# Reading a Nanobody Interface, Side Chain by Side Chain

Let's begin with an arginine. It sits on a strand of our target, an aldehyde-activating protein from Pseudomonadota, between a leucine-rich patch and a short proline-containing loop.

Here is the target: MYTASCLCGAIALEIDAAIDAVQLCHCRECQKAQGGAFVAVAPVPRDALRLVRGADQLASYSASPGKRRVFCRDCGSPVYSERLDAPQTVRLRVGLIDGPLAAPVDGHAFTREQVCWFHIGDDAPRHEGPRPV

And here is our starting binder, a nanobody: QVQLQESGGGLVQPGGSLRLSCAASGFTLSRDDMSWVRQAPGEGREWVSSISGDGGDTRYADSVKGRFTIARDNVKNTLYLLMDSLKSDDTAVYYCARWDQKNPLRISWGQGTQVTVSS

Structure prediction before any mutation:
Amino acid sequence: MYTASCLCGAIALEIDAAIDAVQLCHCRECQKAQGGAFVAVAPVPRDALRLVRGADQLASYSASPGKRRVFCRDCGSPVYSERLDAPQTVRLRVGLIDGPLAAPVDGHAFTREQVCWFHIGDDAPRHEGPRPV
Amino acid sequence: QVQLQESGGGLVQPGGSLRLSCAASGFTLSRDDMSWVRQAPGEGREWVSSISGDGGDTRYADSVKGRFTIARDNVKNTLYLLMDSLKSDDTAVYYCARWDQKNPLRISWGQGTQVTVSS
Repeated sequence: MYTASCLCGAIALEIDAAIDAVQLCHCRECQKAQGGAFVAVAPVPRDALRLVRGADQLASYSASPGKRRVFCRDCGSPVYSERLDAPQTVRLRVGLIDGPLAAPVDGHAFTREQVCWFHIGDDAPRHEGPRPV
Repeated sequence: QVQLQESGGGLVQPGGSLRLSCAASGFTLSRDDMSWVRQAPGEGREWVSSISGDGGDTRYADSVKGRFTIARDNVKNTLYLLMDSLKSDDTAVYYCARWDQKNPLRISWGQGTQVTVSS
């Protein structure tokens, strides 16, 4: 069981699933959505996420139909993303998890779009495109 | 209360055409991305196509590109899937879907309409 909250605290989540690894996506959309070099996510079952508070503060953006990124409208914190072609899973932004998360990075997607000012320092697999299924 | 109701399925021969409809109530269709998803017997759900709320952006699974067309009629509050050149592999229950606006962690699904393509 994990708890997560946005920067202003208006949104709070409980996660009833194991988080054993963190996935990084280096694609240009993730760079823009996160304002950084990559997004750090954990895929979790949709039914393992419970919204404790802040339903009215959730906002979303779709760069393409059938995929959306959800964030706090008050503070801008990215919260999760999801796709209708994989409806059982959401990609939680692990930076919102309260307290330490011991899970290591287990892979890097879309490194062909990686920024030039950040160097990957781990030995996790690097994929020029999407992660292998 | 959001409701989605698919219709227009049926039995067709390979190479035939169908037009599926998804009637929406309880929300204004023009504000939401909408999707078609299908499920063949014994299989998981497979995304077919999505359309943006304004209709300006459409996406298709590789398996249906060039054969299926997604469309919306915001006056009738209805989503369509125009299916041409149907193959036996297209046999499935077809659902329309959207993100639930009142419970953001849920997806709203219709009941589905059966499409059967048989020789």

Numbering runs sequentially along each chain, with no antibody scheme. Every structure and binding verdict here is computed, not measured.

That arginine is target R68, and the binder meets it with W99 and P104 of CDR3. Binder L105 lies against the leucine-rich patch, while CDR1 and CDR2 face the loop around target P65. In each round, a script mutates the best design so far, which we'll call the parent sequence. Mutations always belong to the binder.

## 1. L105V

In CDR3, L105 rests against target L49, R50, L51 and Y80, and its backbone hydrogen-bonds to R46. Valine shortens it by one carbon.

The variant is predicted to bind far worse, so the parent sequence stays. No reliable pose emerges, and we can only infer that a shorter, beta-branched side chain fits this patch poorly.

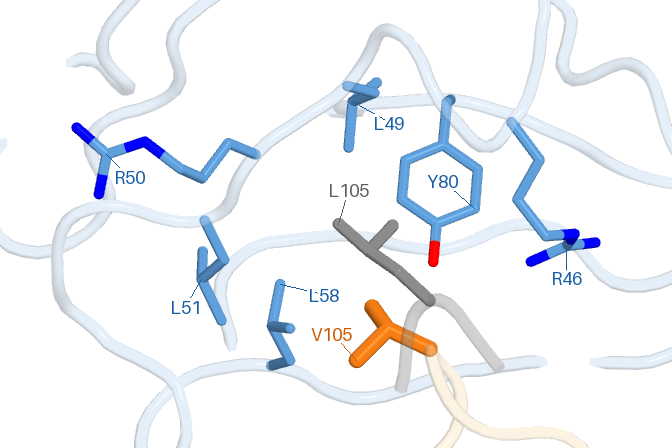
L105V, with the old side chain in gray, the new one in orange, and target R46, L49, R50, L51, L58 and Y80 in blue. These views use one predicted model apiece and draw its polar contacts as dashes; the text goes by what most predictions agree on, which may be fewer bonds.

## 2. W99Q and P104W

Two CDR3 positions change together. W99 covers target G66 to R68 and E82 to L84. P104 touches target L51 and L58, with backbone hydrogen bonds to R68 and Y80.

The pair outperforms in silico and becomes the parent sequence. W104 keeps those backbone bonds, spreads over target A55, L58, A59, S60, R68 and V70, and hydrogen-bonds to the A55 backbone. Q99 bonds to target E82 and R68, although binder D33 and D57 lose touch with target P65. The indole plausibly fills space that proline leaves empty, but this round cannot separate the two mutations.

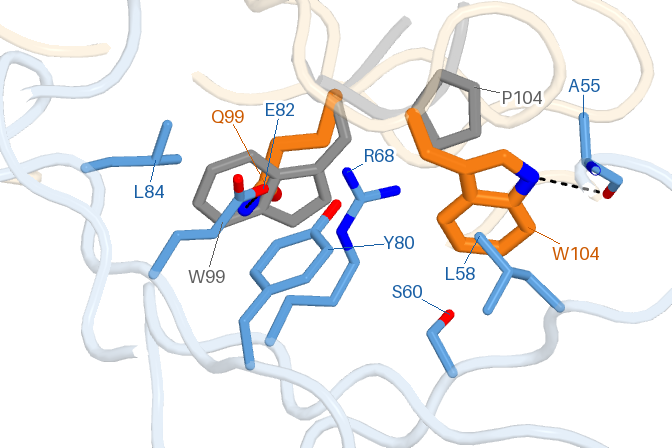
P104W and W99Q among target A55, L58, S60, R68, Y80, E82 and L84.

## 3. A97I and L105W

A97, at the base of CDR3, only grazes target L84. It becomes isoleucine, while L105, on the patch around target L49, becomes tryptophan.

This is a predicted loss, and neither mutation is kept. The pose shifts: W105 reaches target A55 and L58 but gives up R46, L49 and R50, and binder Q99 leaves target R68. Tryptophan may be too bulky for leucine's place, though I97, now brushing target P87, could contribute.

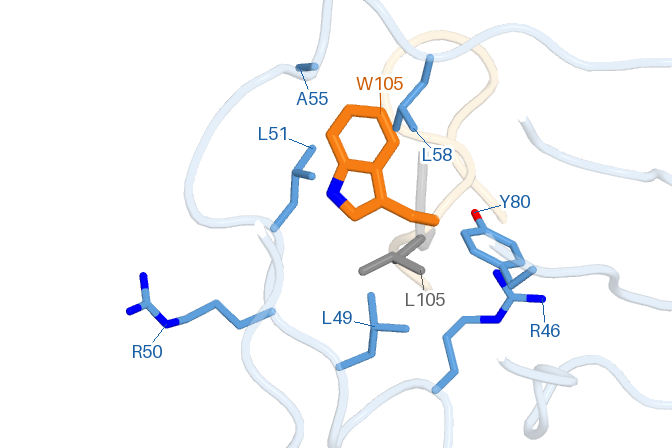
L105W with target R46, L49, R50, L51, A55, L58 and Y80.

## 4. I107L

Further along CDR3, I107 lies against target R46, L84 and P87. Leucine has the same atoms, differently branched.

The swap is predicted to impair binding and is dropped. L107 touches the same residues, while target L84 trades contact with binder W109 for binder W47. Fine shape may matter here, but the contacts offer no clear explanation.

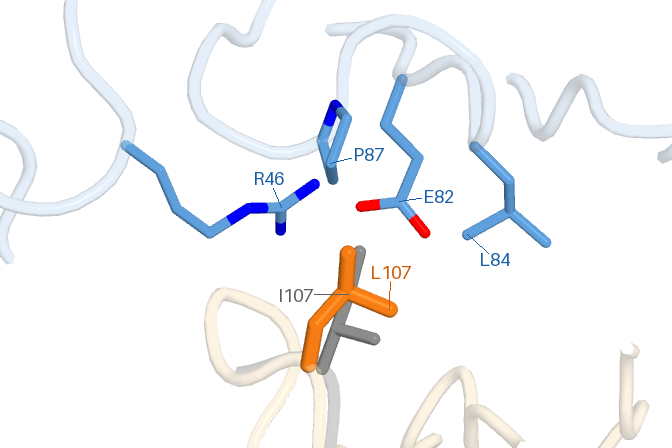
I107L beside target R46, E82, L84 and P87.

## 5. R98E and Q99W

R98, a CDR3 residue without a lasting target contact, reverses its charge. Q99, which bonds to target R68 and E82 and touches L84, returns to tryptophan.

We get a predicted gain, and both mutations enter the parent sequence. W99 again spans target G66 to R68 and E82 to L84, and binder D33 gains hydrogen bonds to target S62 and the G66 backbone. The broad ring probably helps seat the binder against this loop. E98 makes no steady contact, though an effect of its charge remains possible.

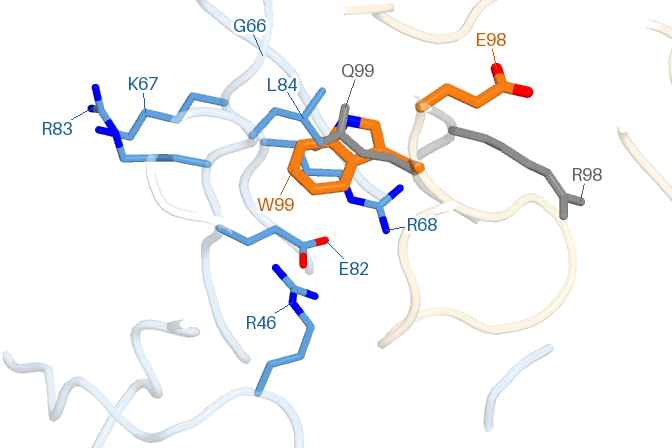
Q99W and R98E with target R46, G66, K67, R68, E82, R83 and L84.

## 6. I51T and L105T

Threonine replaces both I51 in CDR2, which just skims target P65, and L105, which covers target L49 to L51 and Y80.

The variant underperforms in silico, so we set it aside. T51 still skims target P65. T105 retains the backbone bond to target R46 but packs only against L49. As with valine, a short side chain seems unable to cover the patch, although I51T may share responsibility.

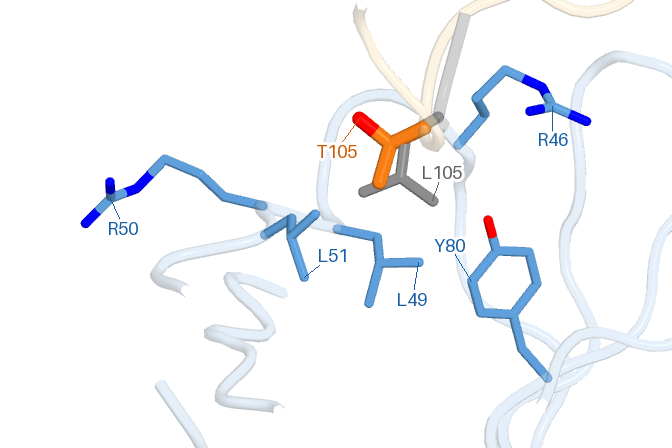
L105T against target R46, L49, R50, L51 and Y80.

## 7. D33F and D57M

Now look at the target's proline loop. Binder D33, in CDR1, hydrogen-bonds to target S62 and the G66 backbone, and D57, in CDR2, leans on target P65. Both become hydrophobic.

The predicted loss is large, and the parent sequence stands. F33 touches target S62, S64 and P65, and M57 keeps the P65 contact. Phenylalanine cannot replace aspartate's hydrogen bonds, a likely cost, though the mutations are not separated here.

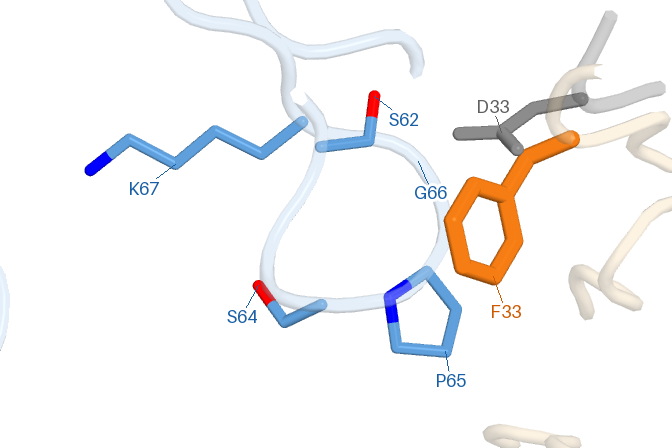
D33F at target S62, S64, P65, G66 and K67.

## 8. D33L

This time D33 changes alone. Leucine puts a similarly shaped, nonpolar group where the carboxylate meets target S62 and G66.

It is predicted to bind far worse and is discarded. L33 scarcely reaches target G66, and binder D57 comes off target P65. We can infer that this loop favors a hydrogen-bond acceptor over hydrophobic bulk.

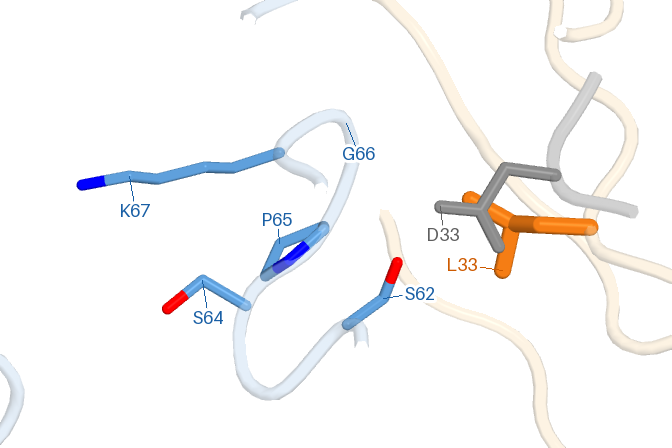
D33L beside target S62, S64, P65, G66 and K67.

## 9. W99Y and W104P

Both CDR3 tryptophans change. W99 spans the target segments around R68 and E82, while W104 covers target L51, A55, L58 to S60, R68 and V70.

Together they underperform badly in silico, leaving the parent sequence in place. Y99 holds target R68, E82 and L84 but loses G66, K67 and R83. P104 keeps its backbone bonds yet packs only against target L58. Lost surface coverage is the likely cause, in proportions we cannot assign.

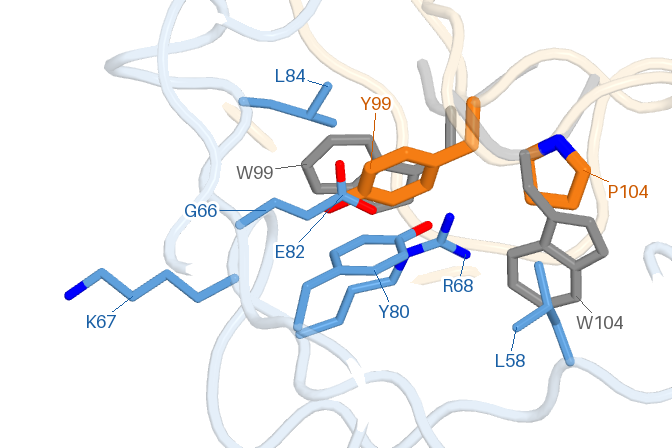
W104P and W99Y with target L58, G66, K67, R68, Y80, E82 and L84.

## 10. W104P and I107L

Proline again replaces W104, whose ring bonds to the backbone of target A55. Alongside it, leucine replaces I107 against target R46, L84 and P87.

The combination is predicted to impair binding severely and is not kept. Its pose is too uncertain for us to read contacts. I107L already gave a predicted loss alone, and removing the indole probably adds to it.

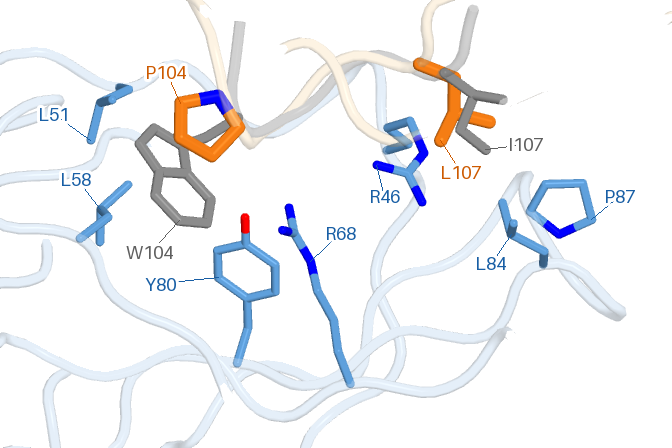
W104P and I107L with target R46, L51, L58, R68, Y80, L84 and P87.

## 11. R59Y and W99R

Binder R59, in CDR2, touches target P65 and sits near the like charge of R83. It becomes tyrosine, while W99, lying across target K67, R68 and their neighbors, becomes arginine.

Here we see a large predicted loss, and both are dropped. The binder shifts, R99 lies close to target R68, and Y59 only brushes target S62 and P65. Binder D33 also loses its bond to target G66. Charge repulsion and lost ring packing are plausible causes, though R59Y may contribute.

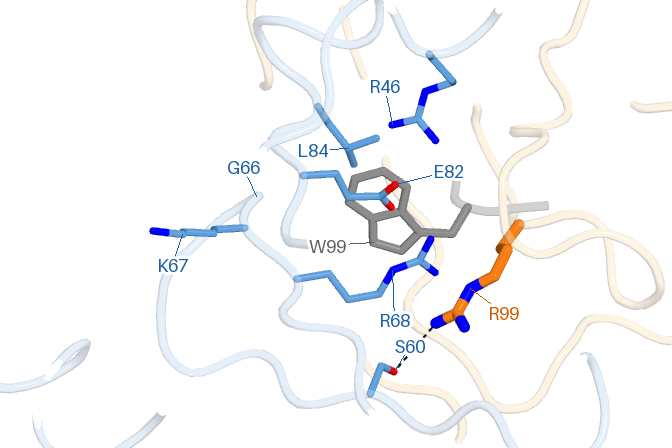
W99R among target R46, S60, G66, K67, R68, E82 and L84.

## 12. S35F and W104L

S35, in CDR1, touches target L84 and grows into phenylalanine. W104, spread between target A55 and R68, shrinks to leucine.

This variant is predicted to bind much worse and goes no further. In a shifted pose, F35 meets target P87, while L104 touches target L58 and Y80 and bonds through its backbone to R46. Binder D33 loses its hydrogen bonds to the proline loop. Crowding at 35, underfilling at 104, or both could displace the binder.

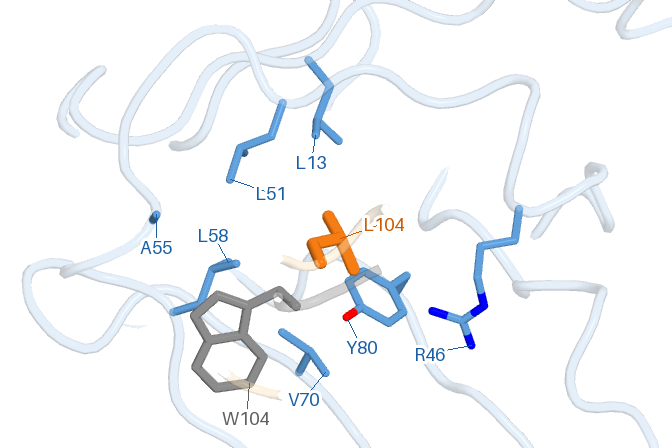
W104L with target R46, L51, A55, L58, V70 and Y80.

## 13. W104Q

Now W104 changes alone. Its ring covers the surface around target L58 and V70 and donates a hydrogen bond to A55. Glutamine is also a donor, but smaller and flexible.

The mutation underperforms by a wide margin in silico, so tryptophan stays. Q104 retains just target L58 and the backbone bond to R68. This is our cleanest evidence that the position favors a large ring, and it agrees with the proline and leucine variants.

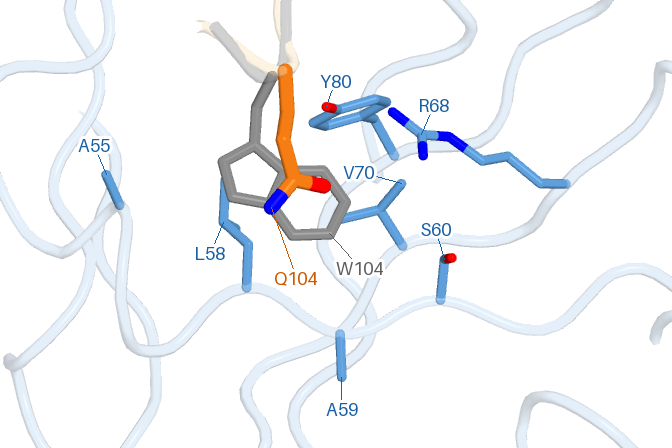
W104Q among target A55, L58, A59, S60, R68, V70 and Y80.

## 14. T58W

Binder T58, in CDR2, makes only glancing contact with target P65. Tryptophan adds considerable bulk.

The mutation is predicted to improve binding and joins the parent sequence. Yet W58 also barely reaches target P65, so its contacts do not explain the result. It might act indirectly, by adjusting how neighboring CDR2 residues sit.

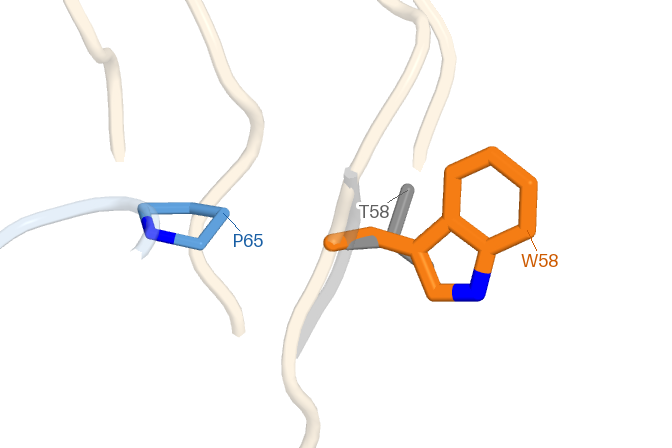
T58W near target P65.

## 15. D33P and R59N

Proline replaces D33, the partner of target S62 and G66. Asparagine replaces R59, which in this parent sequence touches target P65 and K67, bonds to the P65 backbone and forms a salt bridge with D85.

The result is a large predicted loss, and the parent sequence holds. P33 still touches target S62, P65 and G66, and N59 touches target P65, but neither keeps its polar bonds. Those missing bonds probably matter, at either position or both.

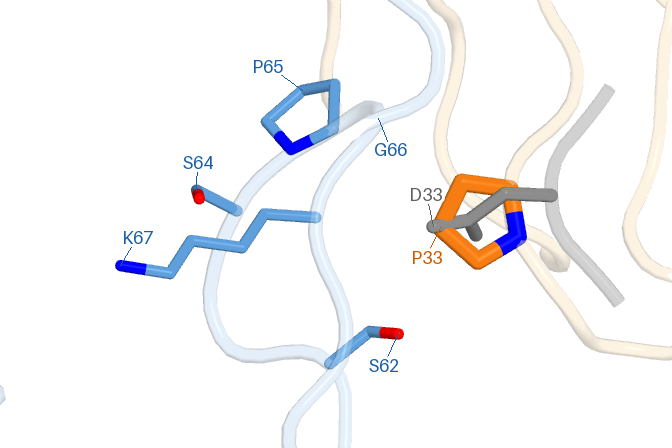
D33P at target S62, S64, P65, G66 and K67.

## 16. R59S

Binder R59 has mixed surroundings: it bonds to target P65 and D85 but lies near the positive charges of K67 and R83. Serine removes both its reach and its charge.

The variant is predicted to bind worse, and arginine stays. S59 has no persistent target contact, and binder D32 loses a salt bridge with target R68. Arginine's favorable contacts apparently outweigh the nearby repulsion.

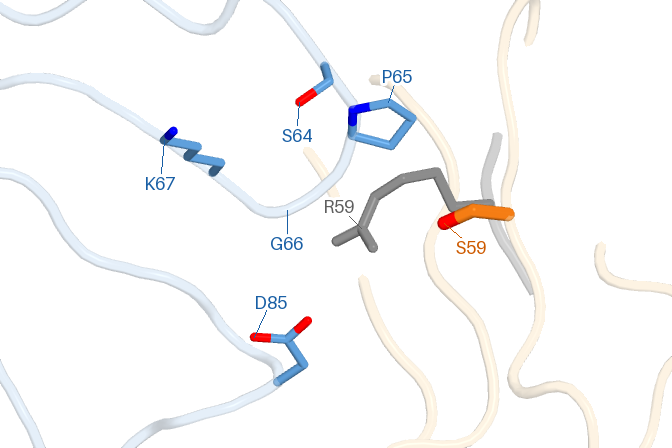
R59S with target S64, P65, G66, K67 and D85.

## What this target wants

The best design overall comes from round 14. It differs from the start by T58W, R98E and P104W, is predicted to bind far better, and has a confidently modelled interface.

Here is its sequence: QVQLQESGGGLVQPGGSLRLSCAASGFTLSRDDMSWVRQAPGEGREWVSSISGDGGDWRYADSVKGRFTIARDNVKNTLYLLMDSLKSDDTAVYYCAEWDQKNWLRISWGQGTQVTVSS

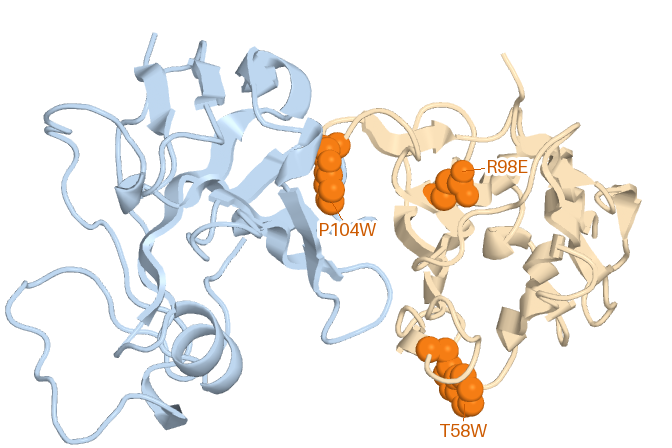
The whole final complex, with the target in pale blue, the binder in pale orange, and the side chains from T58W, R98E and P104W as orange spheres.

The predictions favor a hydrophobic CDR3 with closely fitted shapes. That means tryptophan at 99 across target R68 and E82 to L84, tryptophan at 104 reaching target A55, leucine at 105 on the patch around target L49, and isoleucine over leucine at 107.

Around the target's proline loop, they favor polar partners: aspartate at binder position 33 for target S62 and G66, and arginine at 59 for target P65 and D85. Binder W58 is favored for unclear reasons, and E98 is never tested alone.

What they disfavor is shrinking the ring at 104, making 105 shorter or bulkier, or putting a nonpolar residue at 33. Positive charge at 99 and bulk at 35 also look best avoided, though that evidence comes only from paired mutations.